# Refining an antibody against a Paenibacillus MGMT family protein

The target is an MGMT family protein from an unclassified Paenibacillus, possibly a single domain of it: MQPFTRRAVAVIRSIPAGKVMTYAQIAEAAGSRRGARQVVRILHSLSESQRLPWHRVVDAQGRLVIADEEARFTQRIRLLEEGVEVGADDRIDLATYRHFPDVPLPEDAPPEDALPDELDDDEI

The starting binder is an antibody Fv: VH: EVQLVESGGGLVQPGGSLRLSCAASGYTFSSNIMNWVRQAPGKGLEWVGMIRPSSGATRYNQKFKDRFTISVDKSKNTLYLQMNSLRAEDTAVYYCARAMDTGESDVFDYWGQGTLVTVSS VL: DIQMTQSPSSLSASVGDRVTITCRASKTVFRFLAWYQQKPGKAPKLLIYSASTLQSGVPSRFSGSGSGTDFTLTISSLQPEDFATYYCQQDFETPWTFGQGTKVEIK

Nothing here has been made or assayed, so every structure and outcome is computed. Residues are numbered sequentially along each chain, without an antibody numbering scheme.

The site includes target arginines R33 and R34 in a loop, a helical face running from R37 through V40 and R41 to H44, and loop stretches at V58 to A67 and D113 to D117. Each step makes one edit to the incumbent, the best design so far, and is compared with it.

## Step 1: heavy-chain N32->Y

The binder bearing heavy-chain N32->Y is predicted to engage the target about as tightly as the incumbent does. Neither asparagine nor tyrosine makes a lasting target contact from this CDR-H1 position, so the ring seems to have nothing to work with. The starting design remains the incumbent.

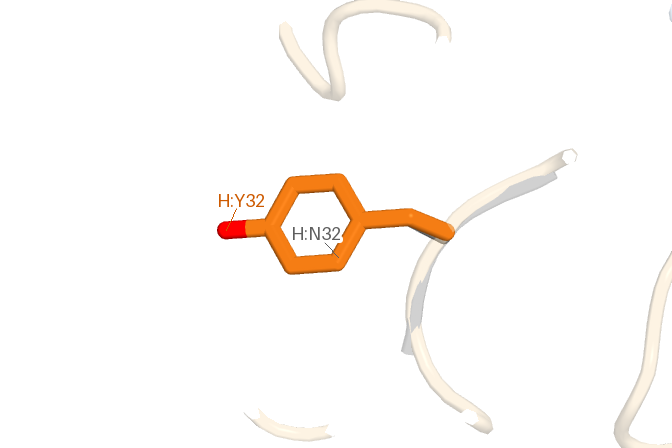
Heavy-chain N32->Y, with the old side chain gray and the new one orange; target residues, blue in these close-ups, are too distant to appear here. Only one of the repeated predictions is pictured each time, with dashes for its possible hydrogen bonds; the text goes by what most predictions agree on, which may be fewer bonds.

## Step 2: heavy-chain E104->Y

Taken on its own, heavy-chain E104->Y is predicted to disfavor binding. This CDR-H3 glutamate hydrogen-bonds to the backbone of target Y23, A24 and A60 and rests against the alanines. Tyrosine keeps only the packing against A60. A carboxylate is well suited to accepting hydrogen bonds from backbone amides, and a bulky ring is probably a poor substitute. The glutamate stays.

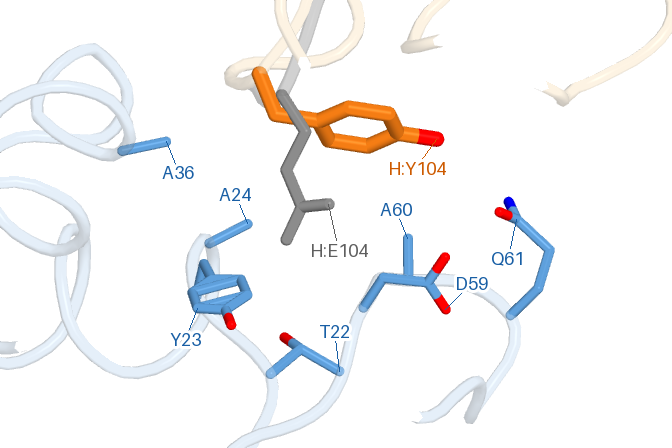
Heavy-chain E104->Y among target residues including Y23, A24 and A60.

## Step 3: heavy-chain A57->M

What heavy-chain A57->M produces is essentially unaltered predicted binding. Alanine and methionine both touch target L115 from CDR-H2. Elsewhere, heavy-chain R59 gains packing with target L115 and D117, while light-chain T53 loses its hydrogen bonds to target Q61 and R63, and light-chain T94 its backbone bond to D117. These shifts may offset each other, and the edit is dropped.

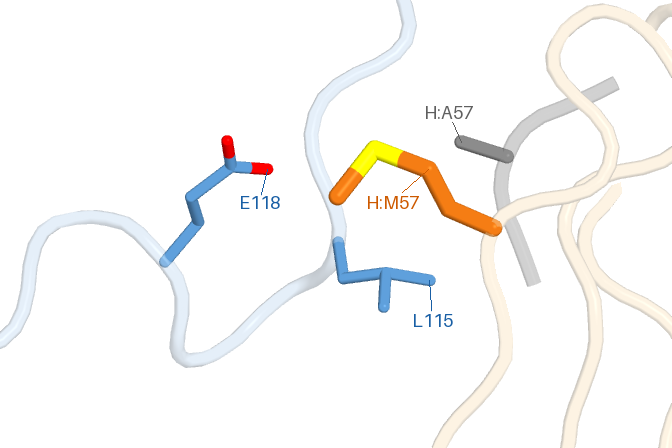
Heavy-chain A57->M beside target L115 and E118.

## Step 4: heavy-chain D101->Y

With heavy-chain D101->Y, the binder is predicted to engage the target far less tightly than the incumbent does. The CDR-H3 aspartate forms salt bridges with target R33 and R34. The tyrosine variant yields no reliable model of the complex, so its contacts are unknown, but removing the charge that pairs with those arginines is a likely cause. The edit is discarded.

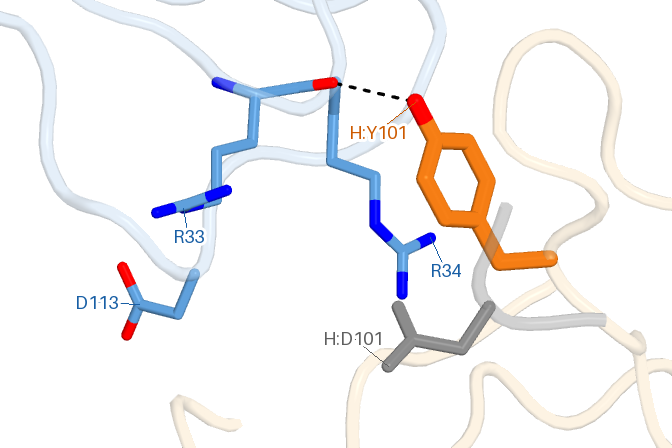
Heavy-chain D101->Y with target R33, R34 and D113.

## Step 5: light-chain T53->K

By itself, light-chain T53->K appears in the model to disfavor binding strongly. The CDR-L2 threonine hydrogen-bonds to target Q61 and R63. With lysine, the antibody cannot be placed on the target with confidence. A long, positive side chain next to R63 plausibly brings repulsion and crowding. Threonine is retained.

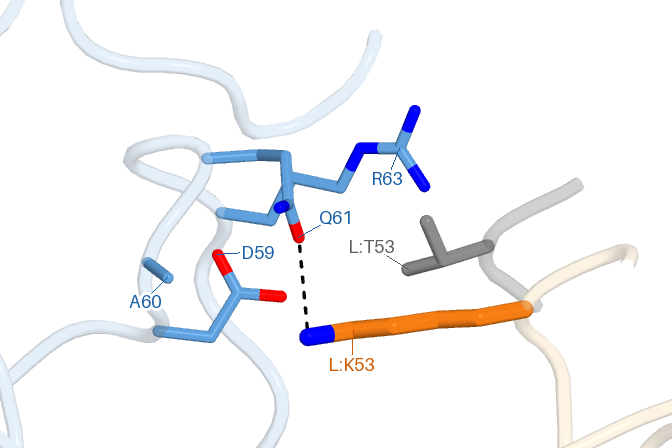
Light-chain T53->K near target D59, A60, Q61 and R63.

## Step 6: heavy-chain S105->W

Heavy-chain S105->W produces much weaker predicted binding. The serine only grazes target R34, and the tryptophan variant has no dependable bound structure. Serine's contacts do not explain so large a loss. Since it lies between heavy-chain E104 and D106, which both grip the target, a large ring might disturb their placement in CDR-H3. The incumbent stands.

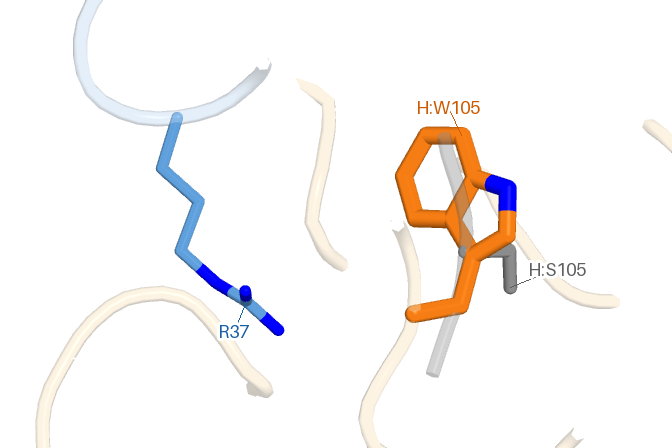
Heavy-chain S105->W beside target R37.

## Step 7: light-chain T53->V

The binder bearing light-chain T53->V is expected to hold the target about as tightly as the incumbent does. Valine has nearly the shape of threonine but no hydroxyl, and it trades the hydrogen bonds to target Q61 and R63 for packing against Q61. Set beside the lysine result, this suggests that compact shape matters more here than hydrogen bonding. With no clear gain, the edit is not kept.

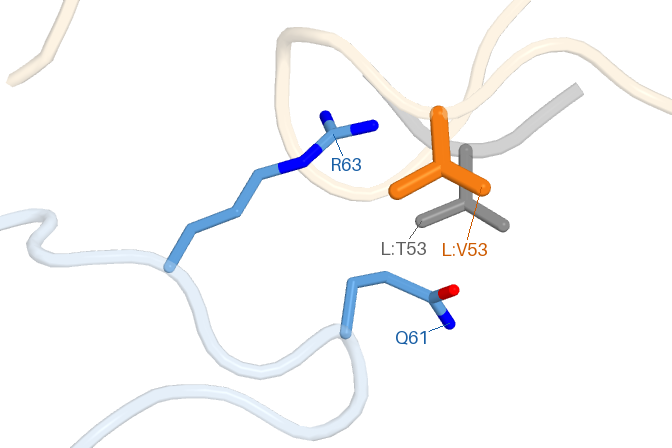
Light-chain T53->V next to target Q61 and R63.

## Step 8: heavy-chain G103->K

Taken alone, heavy-chain G103->K is predicted to disfavor binding sharply. This CDR-H3 glycine lightly brushes target A24, R33, R34 and A36. The lysine variant gives no trustworthy arrangement of the complex, leaving no new contacts from which to read a cause. Glycine stays.

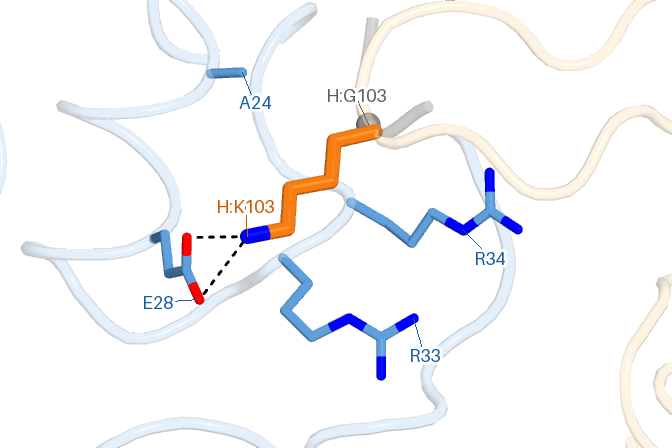
Heavy-chain G103->K amid target A24, E28, R33 and R34.

## Step 9: light-chain S50->A

Light-chain S50->A leaves predicted binding about where it was. Serine and alanine alike make only glancing contact with target R63 from CDR-L2, so the hydroxyl seems to contribute little. The starting design is still the incumbent.

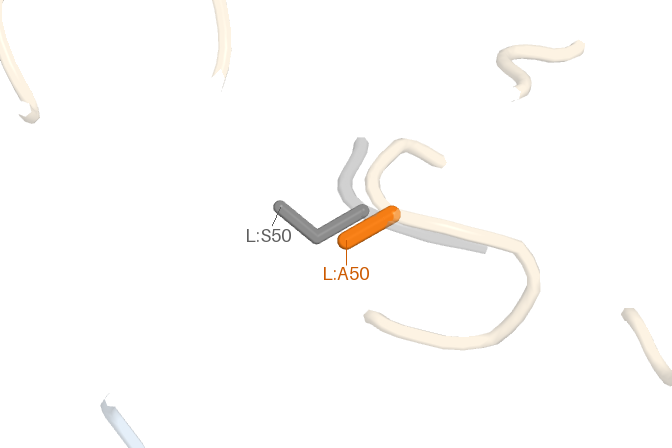
Light-chain S50->A, with no target residue near enough to be drawn.

## Step 10: heavy-chain R52->Q

The binder bearing heavy-chain R52->Q is predicted to engage the target far more tightly than the incumbent does. The CDR-H2 arginine packs against target D113 and hydrogen-bonds to its backbone, but also holds a positive charge close to target R34. Glutamine preserves the D113 contacts without that charge.

Its neighbors respond too: heavy-chain I33 now packs against target R34, heavy-chain S54 hydrogen-bonds to D113, and heavy-chain R59 meets L115, although light-chain T94 loses its backbone bond to target D117. Relief of repulsion probably lets the surfaces fit more closely. This design becomes the incumbent.

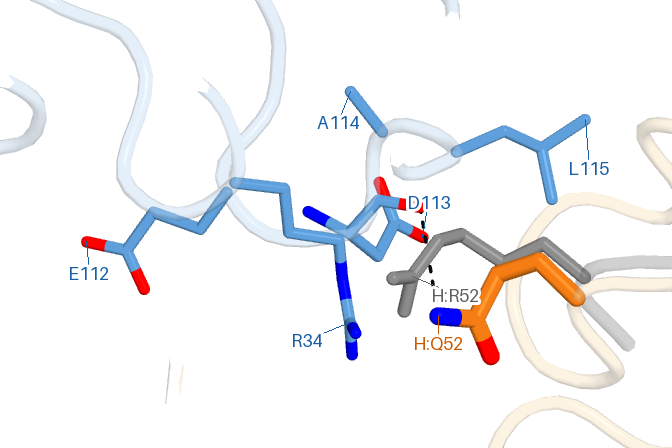
Heavy-chain R52->Q with target R34 and the stretch from E112 to L115.

## Step 11: heavy-chain G103->E

Added to the new incumbent, heavy-chain G103->E appears to disfavor modelled binding heavily. Where glycine skims target A24, R33 and A36, glutamate packs against A24 and forms no salt bridge. Meanwhile heavy-chain D101 loses its salt bridge to target R34, heavy-chain E104 its packing with A60, and heavy-chain R59 its packing with L115. This side chain may unsettle the contacts around it, even though its charge looks suited to the nearby arginines. It is dropped.

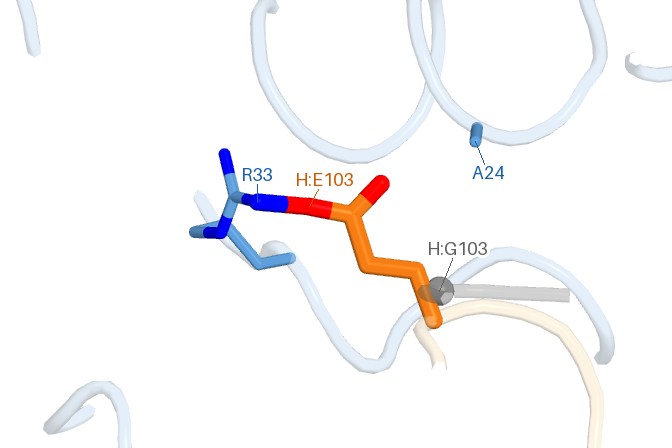
Heavy-chain G103->E beside target A24 and R33.

## Step 12: light-chain F92->L

What light-chain F92->L produces is weaker predicted binding. In the incumbent, this CDR-L3 phenylalanine packs against target R37 and R41. Leucine does so as well and adds backbone hydrogen bonds to them, so the contacts alone do not explain the loss. An aromatic face may suit arginine's flat, charged end better than an aliphatic side chain does. Phenylalanine stays.

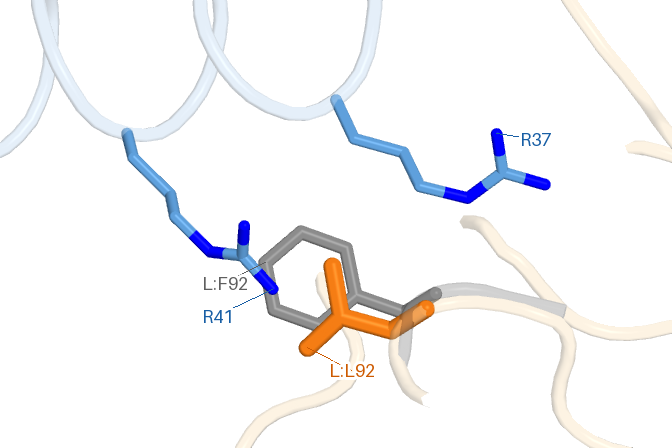
Light-chain F92->L against target R37 and R41.

## Step 13: heavy-chain D101->A

With heavy-chain D101->A, the binder is expected to engage the target less tightly than the incumbent does. The salt bridges to target R33 and R34 disappear, and alanine makes no lasting contact in their place. Because a small replacement loses ground as well as the bulky tyrosine, the negative charge itself seems to matter. Aspartate is retained.

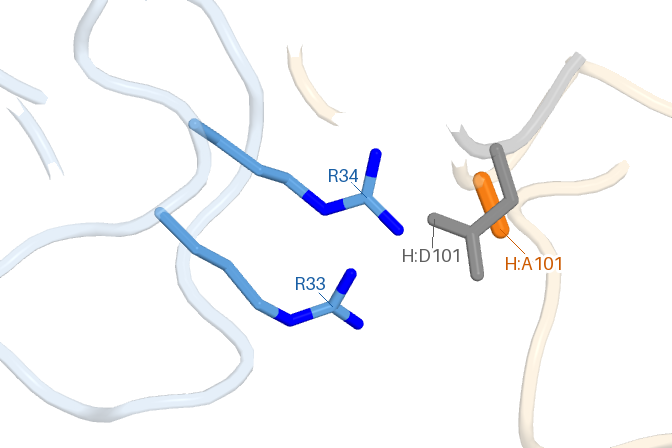
Heavy-chain D101->A facing target R33 and R34.

## Step 14: light-chain T53->L

On its own, light-chain T53->L is predicted to disfavor binding. Leucine replaces the hydrogen bonds to target Q61 and R63 with packing. Farther away, heavy-chain S55 gains contact with target D113, while heavy-chain R59 loses its packing with L115 and D117. Valine was tolerated here, albeit in the earlier incumbent, whereas leucine and lysine are not, which suggests a preference for a short, beta-branched side chain. The edit is discarded.

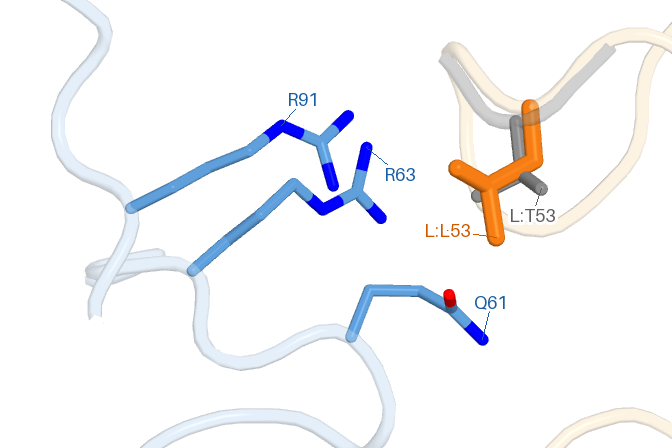
Light-chain T53->L near target Q61, R63 and R91.

## Step 15: light-chain R31->F

Light-chain R31->F produces tighter predicted binding. The CDR-L1 arginine packs against target V65 but sits near the like charge of target R63. Phenylalanine removes that charge, keeps V65 and reaches target Y23 and V40. Heavy-chain E104 also gains packing with target Y23 and D59, and light-chain T53 with Q61. Reduced repulsion and better coverage of a hydrophobic patch probably both help, though this edit cannot separate them. It joins heavy-chain R52->Q in the incumbent.

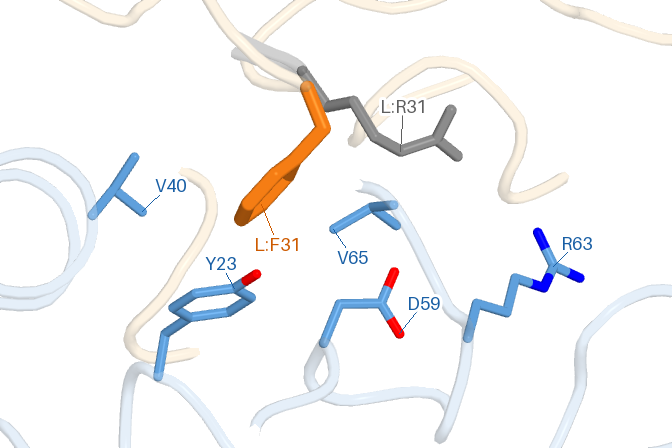
Light-chain R31->F among target Y23, V40, D59, R63 and V65.

## Step 16: heavy-chain G103->R

The binder bearing heavy-chain G103->R is predicted to engage the target about as tightly as the incumbent does. In place of glycine's faint contacts, arginine forms a salt bridge with target E28 and packs against target R33. It also brings a like charge close to R33, and heavy-chain D101 loses its salt bridge to that residue. Gains and losses seem to cancel, and the edit is not kept.

Since arginine is tolerated, neither size nor positive charge alone accounts for the lysine and glutamate results, although each was tried in a different incumbent.

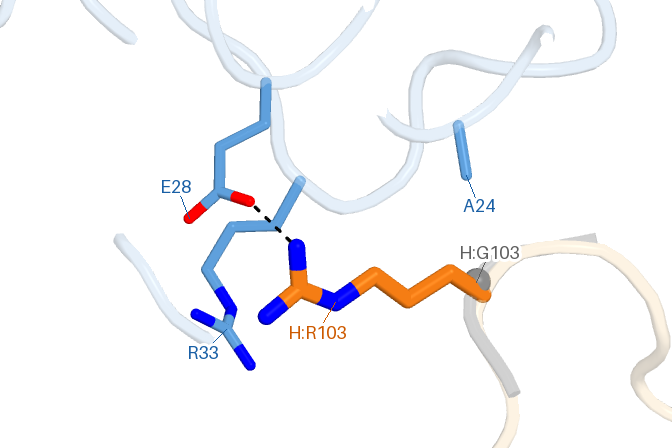
Heavy-chain G103->R with target A24, E28 and R33.

## The resulting design

The best design carries heavy-chain R52->Q and light-chain R31->F: VH: EVQLVESGGGLVQPGGSLRLSCAASGYTFSSNIMNWVRQAPGKGLEWVGMIQPSSGATRYNQKFKDRFTISVDKSKNTLYLQMNSLRAEDTAVYYCARAMDTGESDVFDYWGQGTLVTVSS VL: DIQMTQSPSSLSASVGDRVTITCRASKTVFFFLAWYQQKPGKAPKLLIYSASTLQSGVPSRFSGSGSGTDFTLTISSLQPEDFATYYCQQDFETPWTFGQGTKVEIK

Its interface is modelled with confidence, and it is predicted to bind far better than the starting antibody.

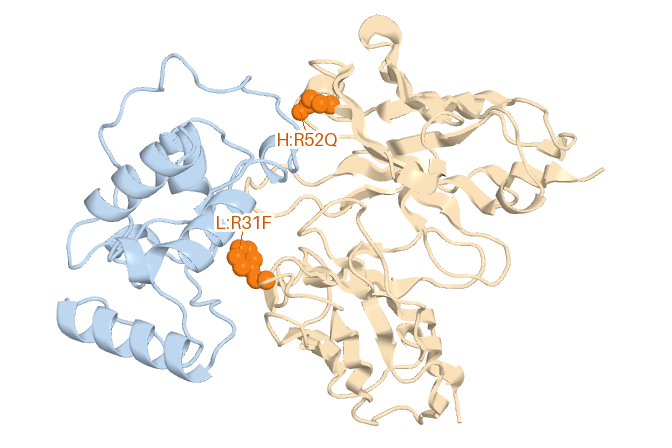
The whole final complex, with the target pale blue, the binder pale orange and the side chains that differ from the start as orange spheres.

## What this target wants from a binder

The predictions favor acidic residues facing the target's arginines: heavy-chain D101 pairs with R33 and R34, and heavy-chain E104 adds a carboxylate that holds the backbone of target Y23, A24 and A60. Heavy-chain D106 and light-chain D91 also form salt bridges with target R37, though neither is varied here.

They favor aromatic rings along the target helix, with light-chain F31 against Y23, V40 and V65, and light-chain F92 against R37 and R41. Light-chain F30 and F32 extend that surface in the model, while heavy-chain I33 and M50 and light-chain W96 cover the target's L115 and P116 patch. Heavy-chain position 52 does best as neutral, polar glutamine, and light-chain position 53 as compact threonine or valine.

They disfavor positive charge near target R34 or R63, tryptophan at heavy-chain position 105, and lysine or glutamate at heavy-chain position 103, where nothing tried improves on glycine. Both predicted gains come from replacing a binder arginine that sits beside a target arginine while preserving the useful contacts it makes.